A minibinder for a restriction endonuclease domain-containing protein, edit by edit

The most distinctive residue of this site is a tryptophan in a loop of the target, a large aromatic side chain in a neighborhood rich in arginines and in small or greasy residues. The target is a restriction endonuclease domain-containing protein from Acidobacteriota, and the binder is a minibinder of 70 residues. Every structure and every binding outcome described here comes from computer models of the two proteins together, not from an experiment.

Target sequence: MKKFEEVLALYRRHGWQLARVLMSEESRGGLPQSVGVGADLFGDVPVNESVVDAMWFRREAQEGREAWELRLVGDPPFALLEVFEPDEAEEDREDVRREMEARLRERAAPPA

Starting binder: RPFIEFPDIDQELSFLIFDFADFIDSYPKDDPEFKKAYDAFLKFKNNPSDKAIQKELKKELKEFKKSLKQ

Predicted complex (target, then binder):
């Protein structure tokens, strides 16, 4: 939970809004206080179960564009950024975000 | 679809890159400081994990930002 707080504070200082949280069972199940801290820290932001700990951030860009950044919560730090044009359909944007999550999982996967 | 990856991320650099990429279409392309920053940005896109390229880009983006204030 402390790494989630640090990442959240860093992005908020730079004008990014938290949009989604990906949280592993280890991060949730090992600490009963994490649920209470998670509710206060993340507010109404959706928290989804995942094999990785990561946070989605979004920020307005020029000309109606919207930037989304997926940031790994862990070591080594890793992030993926995409900027969507205003005329991109939401289903296409979501497909791209799913590809970004898949890429993050590949980078975060432990060696076999 | 190629999204931008920041391996072993320098958070200051990632925020500088976002601001620059958002600015790129509206700025005069023949400005020398812009050209330096843009060339460094292209090198970064081709080799995002190269730490020397990251340092060069960070320097050029900071210098470009300074030139806007003067």
């Amino acid at each position: 939970m402390k790494k989630f707080e640090e990442v959240l504070a860093l992005y908020r200082r730079h004008g990014w809004q938290l949009a989604r949280v990906l949280m592993s069972e280890e991060s949730r199940g090992g600490l009963p206080q994490s649920v209470g801290v998670g509710a206060d820290l993340f507010g109404d932001v959706p928290v989804n179960e995942s094999v990785v700990d990561a946070m989605w951030f979004r920020r307005e860009a020029q000309e109606g564009r919207e930037a989304w950044e997926l940031r790994l919560v862990g070591d080594p730090p890793f992030a993926l950024l995409e900027v969507f044009e205003p005329d991109e359909a939401e289903e296409d944007r979501e497909d791209v975000r799913r590809e970004m999550e898949a890429r993050l999982r590949e980078r975060a996967a432990p060696p076999a | 679809r190629p999204f931008i990856e920041f391996p072993d991320i320098d958070q200051e650099l990632s925020f500088l890159i976002f601001d620059f990429a958002d600015f790129i279409d509206s700025y005069p392309k023949d400005d020398p400081e812009f050209k330096k920053a843009y060339d460094a940005f292209l090198k970064f896109k081709n080799n995002p994990s190269d730490k020397a390229i990251q340092k060069e880009l960070k320097k050029e983006l900071k210098e470009f930002k300074k030139s806007l204030k003067q």

The tryptophan is the target's W16. In the starting design, the binder's first helix brings F15 and F18 against it. Just before that helix, a short binder strand pairs with a target strand: the backbones of binder I4 and F6 hydrogen-bond with those of target L81 and A79. Charged target residues surround these contacts, notably R59, R65, R103 and R107. Each trial below changes the incumbent, the best design so far.

Trial 1 combines F3P, A21V and D25K. The predicted effect is positive, and all three edits carry forward. In the loop before the strand, F3 touches the target's L80, E99, M100 and R103; P3 keeps only L80 and M100. On the helix, V21 gains just a light touch on target V83. D25 pairs with target R65, whereas K25 sits near that like charge but forms a salt bridge with target E85. That new pairing may help, though the trial cannot say which edit matters.

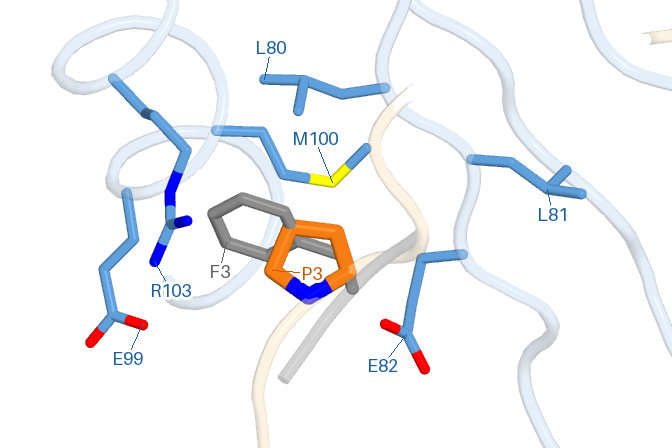
Binder edit F3P, old side chain gray and new one orange, with target residues L80, L81, E82, E99, M100 and R103 in blue. Only one of the repeated predictions is pictured each time, with dashes for its possible hydrogen bonds; the text follows the consensus of the predictions, so the two can differ.

Trial 2 brings R1S, P7D and D22N. Predicted binding is improved again, so the incumbent takes on all three. At the binder's start, S1 gives up the salt bridges R1 makes with target E82 and E88. At the end of the strand, D7 still rests on target F78 and adds a salt bridge with target R107, a sensible match of opposite charges. On the helix, N22 keeps its contacts with target A61 and Q62, and its backbone gains a hydrogen bond to target R65. The gain belongs to the set.

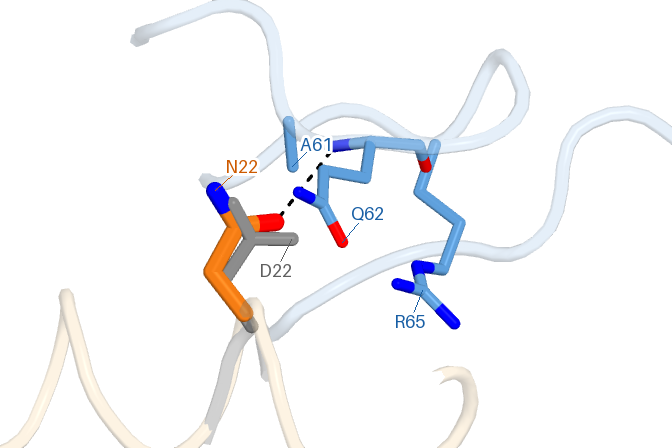
Binder edit D22N beside target residues A61, Q62 and R65.

Trial 3 pairs D7P with K25P, and the combination is predicted to be severely damaging. The incumbent stays. P7 still meets target F78 but has no charge to offer R107. P25 touches target R65 but loses the salt bridge with E85. Proline also tends to disrupt a helix, which may add to the harm at position 25; the two edits cannot be separated here.

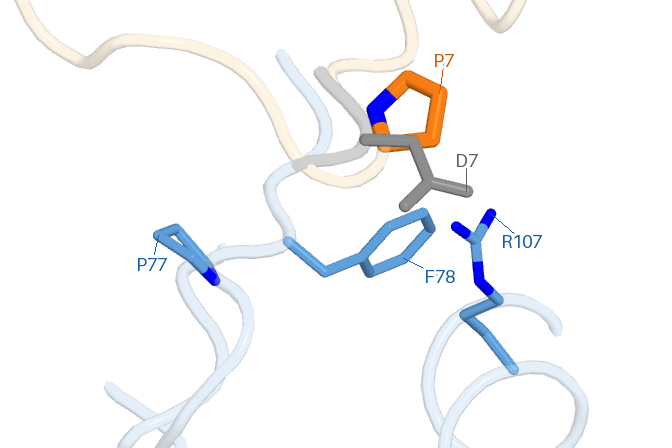
Binder edit D7P with target residues P77, F78 and R107.

Trial 4 makes two methionines, Q11M and L16M, both on the helix. The pair is predicted to be advantageous and joins the incumbent. Q11 touches target L10 and P77; M11 instead reaches L10, Y11 and R71. Position 16 has no steady target contact before or after. The likeliest reason is that a greasy, flexible side chain suits L10 and Y11 better than a polar one, although L16M was not tested apart.

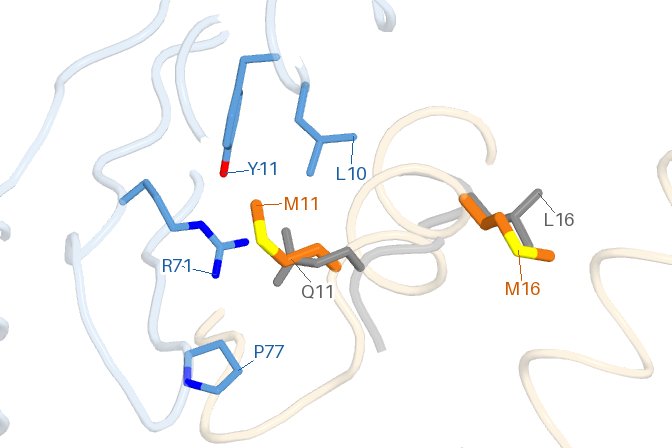
Binder edits Q11M and L16M near target residues L10, Y11, R71 and P77.

Trial 5 is a single edit, E5V, in the middle of the binder strand. Predicted binding is improved, and V5 is kept. E5 lies against target F78 and L80 and forms a salt bridge with target R103. V5 loses that bridge but holds on to both greasy neighbors. Because the edit stands alone, the predicted gain is its own: here a nonpolar side chain seems worth more than the charge pair.

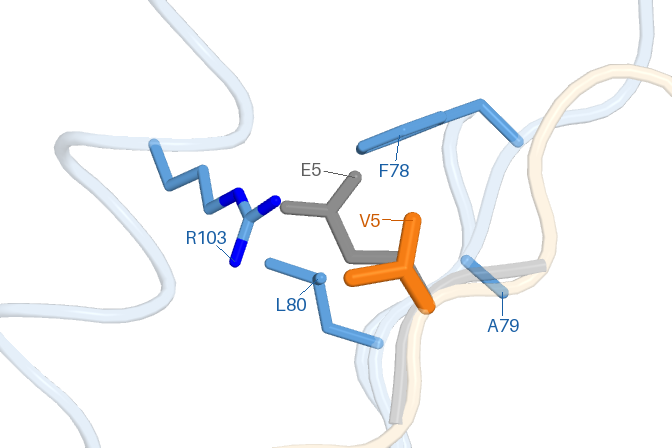
Binder edit E5V facing target residues F78, A79, L80 and R103.

Trial 6 joins S1E, P3R and D7L. The predicted effect is negative, and the incumbent is unchanged. There are new contacts: E1 forms a salt bridge with target R103, while R3 touches target E82 and V83 and makes hydrogen bonds with the target strand. L7, however, keeps only F78 and drops the salt bridge with target R107. That loss may outweigh the gains, but three edits together leave the cause open.

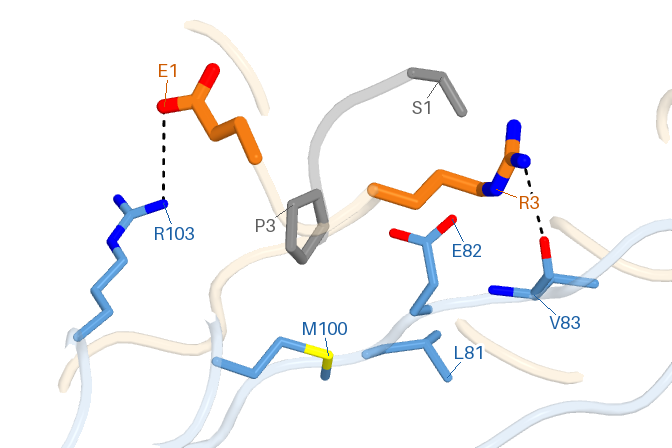
Binder edits P3R and S1E, with target residues L81, E82, V83, M100 and R103.

Trial 7 puts polar side chains at two greasy positions, I4Q and F15R. Predicted binding is greatly reduced, and neither edit is kept. In the incumbent, I4 covers target L81 from the strand, and F15 sits among target L10, Y11, H14 and W16. With both changed, the model finds no dependable placement for the binder, so there are no new contacts to read. A charged arginine in place of an aromatic ring is a plausible cause, as is the polar glutamine.

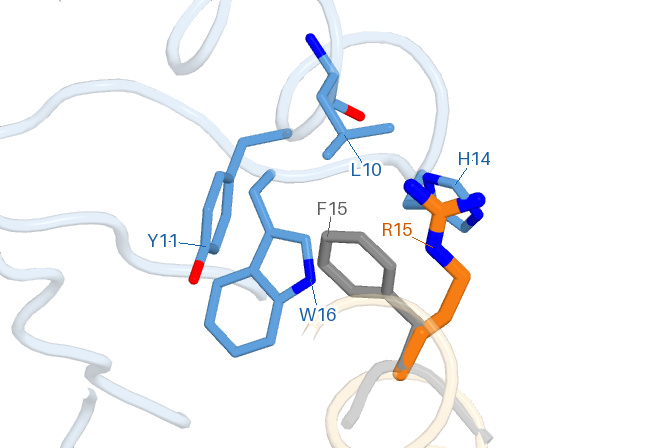
Binder edit F15R laid onto the earlier design's pose, with target residues L10, Y11, H14 and W16.

Trial 8 consists of I4M, E12W and F18Y. It is predicted to be damaging, and the incumbent holds. M4 keeps the backbone hydrogen bonding with target L81 but loses its side-chain packing there. W12 gives up the hydrogen bond E12 makes to target H14. Y18 retains all the neighbors of F18, namely target W16, R59, A67 and L81. Tyrosine's added hydroxyl may sit poorly among the greasy ones, yet the trial does not isolate it.

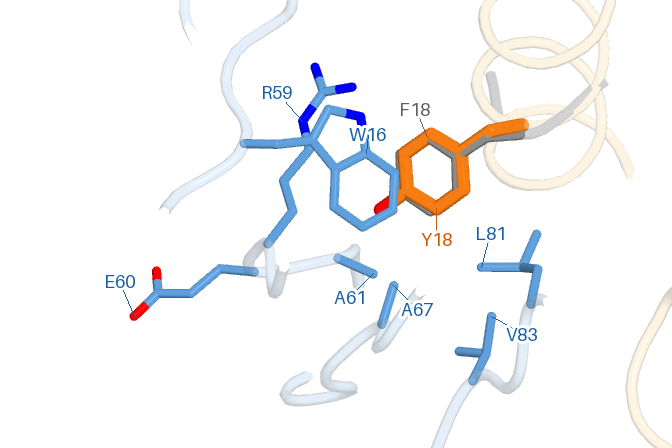
Binder edit F18Y among target residues W16, R59, E60, A61, A67, L81 and V83.

Trial 9 is D7P on its own. Predicted binding is reduced, so D7 remains. As before, P7 rests on target F78 and lacks the salt bridge with R107. With nothing else altered, the cost falls on this position, and the lost charge pair is the simplest explanation.

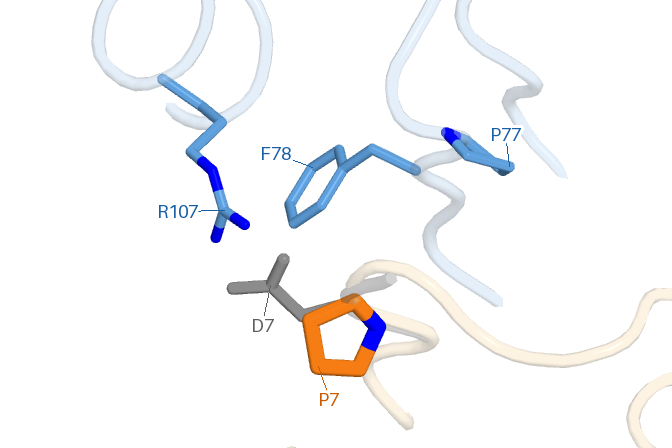
Binder edit D7P alone, shown with target residues P77, F78 and R107.

Trial 10 couples E12N with D19W, two helix edits. Predicted binding is essentially unchanged, and the incumbent keeps its own residues. N12 only grazes target H14, where E12 has a hydrogen bond. W19 finds no steady partner, where D19 has a salt bridge with target R59. Neither polar contact appears to carry much weight, unless the two edits offset each other.

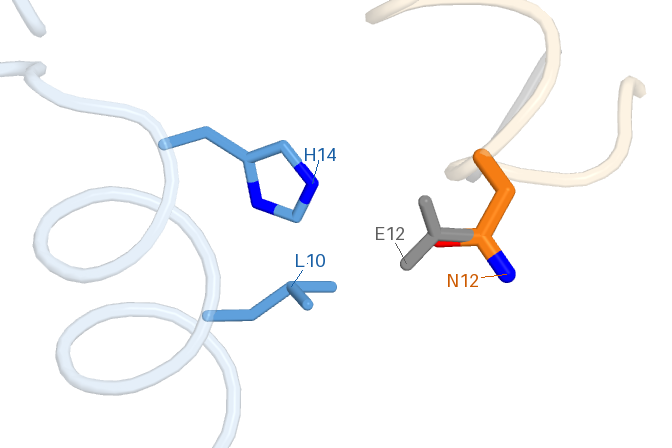
Binder edit E12N near target residues L10 and H14.

Trial 11 tries D19E alone. It is predicted to be tolerated, with no clear gain, so D19 stays. Glutamate carries the same negative charge on a slightly longer side chain, and it forms the same salt bridge with target R59. Like for like is a reasonable account of the result.

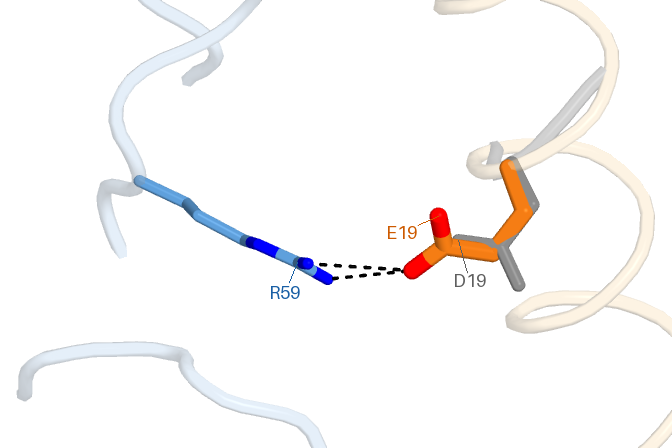
Binder edit D19E with target residue R59.

Trial 12 sets S14R beside N22W. The two are predicted to be strongly damaging, and both are dropped. R14 gains a salt bridge with target E69. W22 touches target A61, Q62, R65 and V83, but loses the hydrogen bond from N22's side chain to the backbone of Q62. Nearby, M11 loses target R71, and the bonds from E12 to H14 and D19 to R59 disappear. A bulky tryptophan may disturb the fit of the helix, though S14R could share the blame.

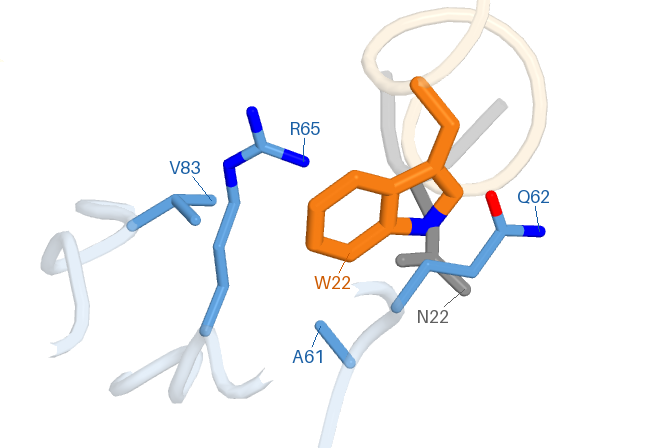
Binder edit N22W with target residues A61, Q62, R65 and V83.

Trial 13 changes the strand twice, with I4W and D7V. Predicted binding falls sharply, and the incumbent survives. W4 keeps both the backbone pairing and the packing on target L81, so its own contacts show no fault. V7 still meets target F78 but, like P7 and L7 before it, has no salt bridge with R107. That loss probably contributes; how much tryptophan's size adds is unknown.

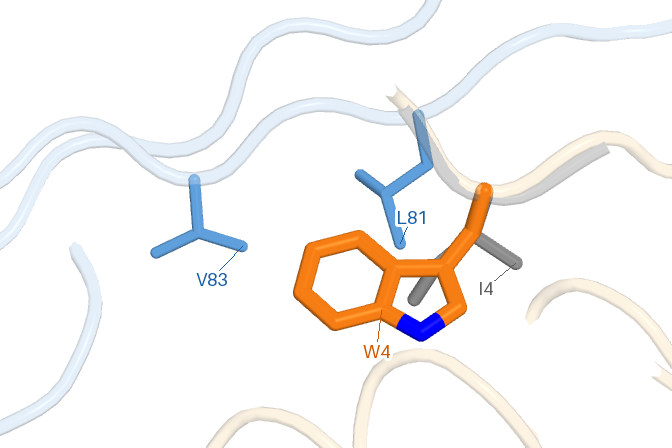
Binder edit I4W by target residues L81 and V83.

Trial 14 offers F23I and S49A. The predicted effect is positive, and both edits enter the incumbent. Yet I23 only brushes target Q62, just as F23 does, and position 49, in a distant loop, touches nothing steadily. The salt bridge between D19 and target R59 is even lost. The contacts do not explain this gain.

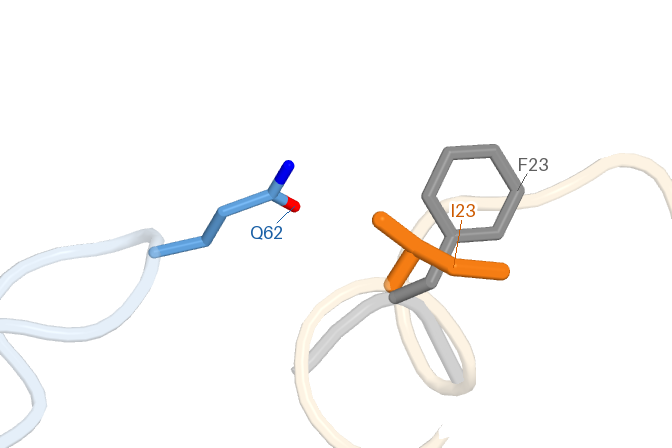
Binder edit F23I next to target residue Q62.

Trial 15 unites I9V and S26T. Together they are predicted to be advantageous, and both are retained. V9, in the loop before the helix, grazes target P77 as I9 does. T26 preserves the hydrogen bond to target Q62 and also packs against E63. Threonine's extra methyl group may account for that added contact, but the improvement belongs to the pair.

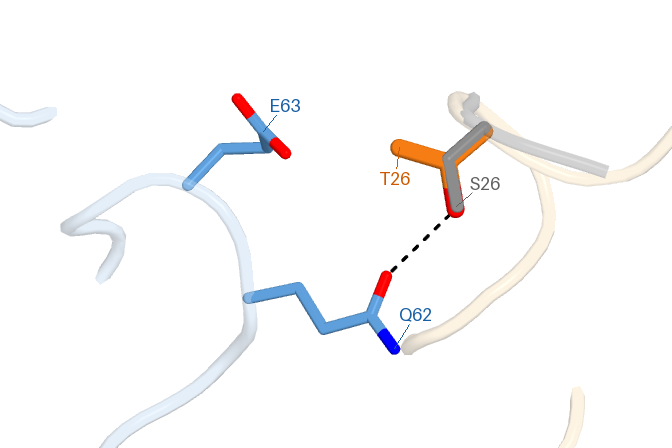
Binder edit S26T with target residues Q62 and E63.

Trial 16 assembles F6I, F15V and N22W. Predicted binding is greatly reduced, and the incumbent stands. I6 keeps the backbone pairing with target A79 but loses touch with E69 and L81. V15 still reaches target Y11 and H14, but no longer L10. W22 keeps only Q62, without its hydrogen bonds. Smaller side chains at 6 and 15 plausibly leave greasy surface uncovered, though no single edit can be blamed.

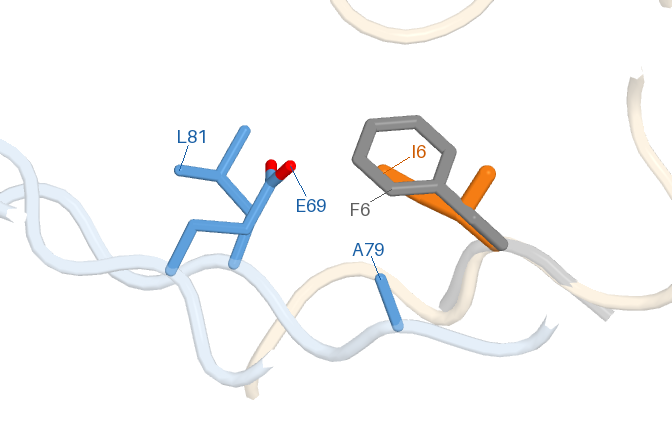
Binder edit F6I against target residues E69, A79 and L81.

The overall best is therefore the incumbent from trial 15, predicted to bind far better than the starting design, with a confidently modeled interface.

Final binder: SPPIVFDDVDMELSFMIFDFVNIIKTYPKDDPEFKKAYDAFLKFKNNPADKAIQKELKKELKEFKKSLKQ

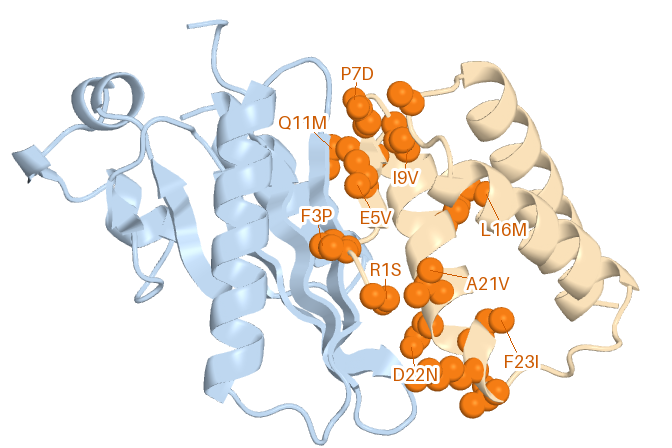
The whole final complex, target pale blue and binder pale orange, with side chains that differ from the start as orange spheres.

What does this target want from a binder? The predictions favor a strand that pairs with target A79 and L81 and presents nonpolar side chains. V5 has the clearest support, since it was tested alone against glutamate. I4 and F6 look worth keeping, but their replacements always came in company. At position 7 the predictions favor aspartate, facing target R107: proline alone is worse, and leucine and valine appear only in losing combinations.

On the helix, they favor aromatic F15 and F18 around target W16, and a greasy M11 near L10 and Y11, again with the doubt that comes from combined edits. N22, small and polar, suits target Q62; tryptophan there appears twice, both times in strongly damaging sets. K25 near E85 and T26 near Q62 and E63 belong to improved sets without being proven singly. Position 19 is forgiving, so its salt bridge with R59 looks optional. The things to avoid, on these predictions, are losing the negative charge at 7, putting charge at 15, placing bulk at 22, and introducing proline within the helix, with only the first supported by an edit tested alone.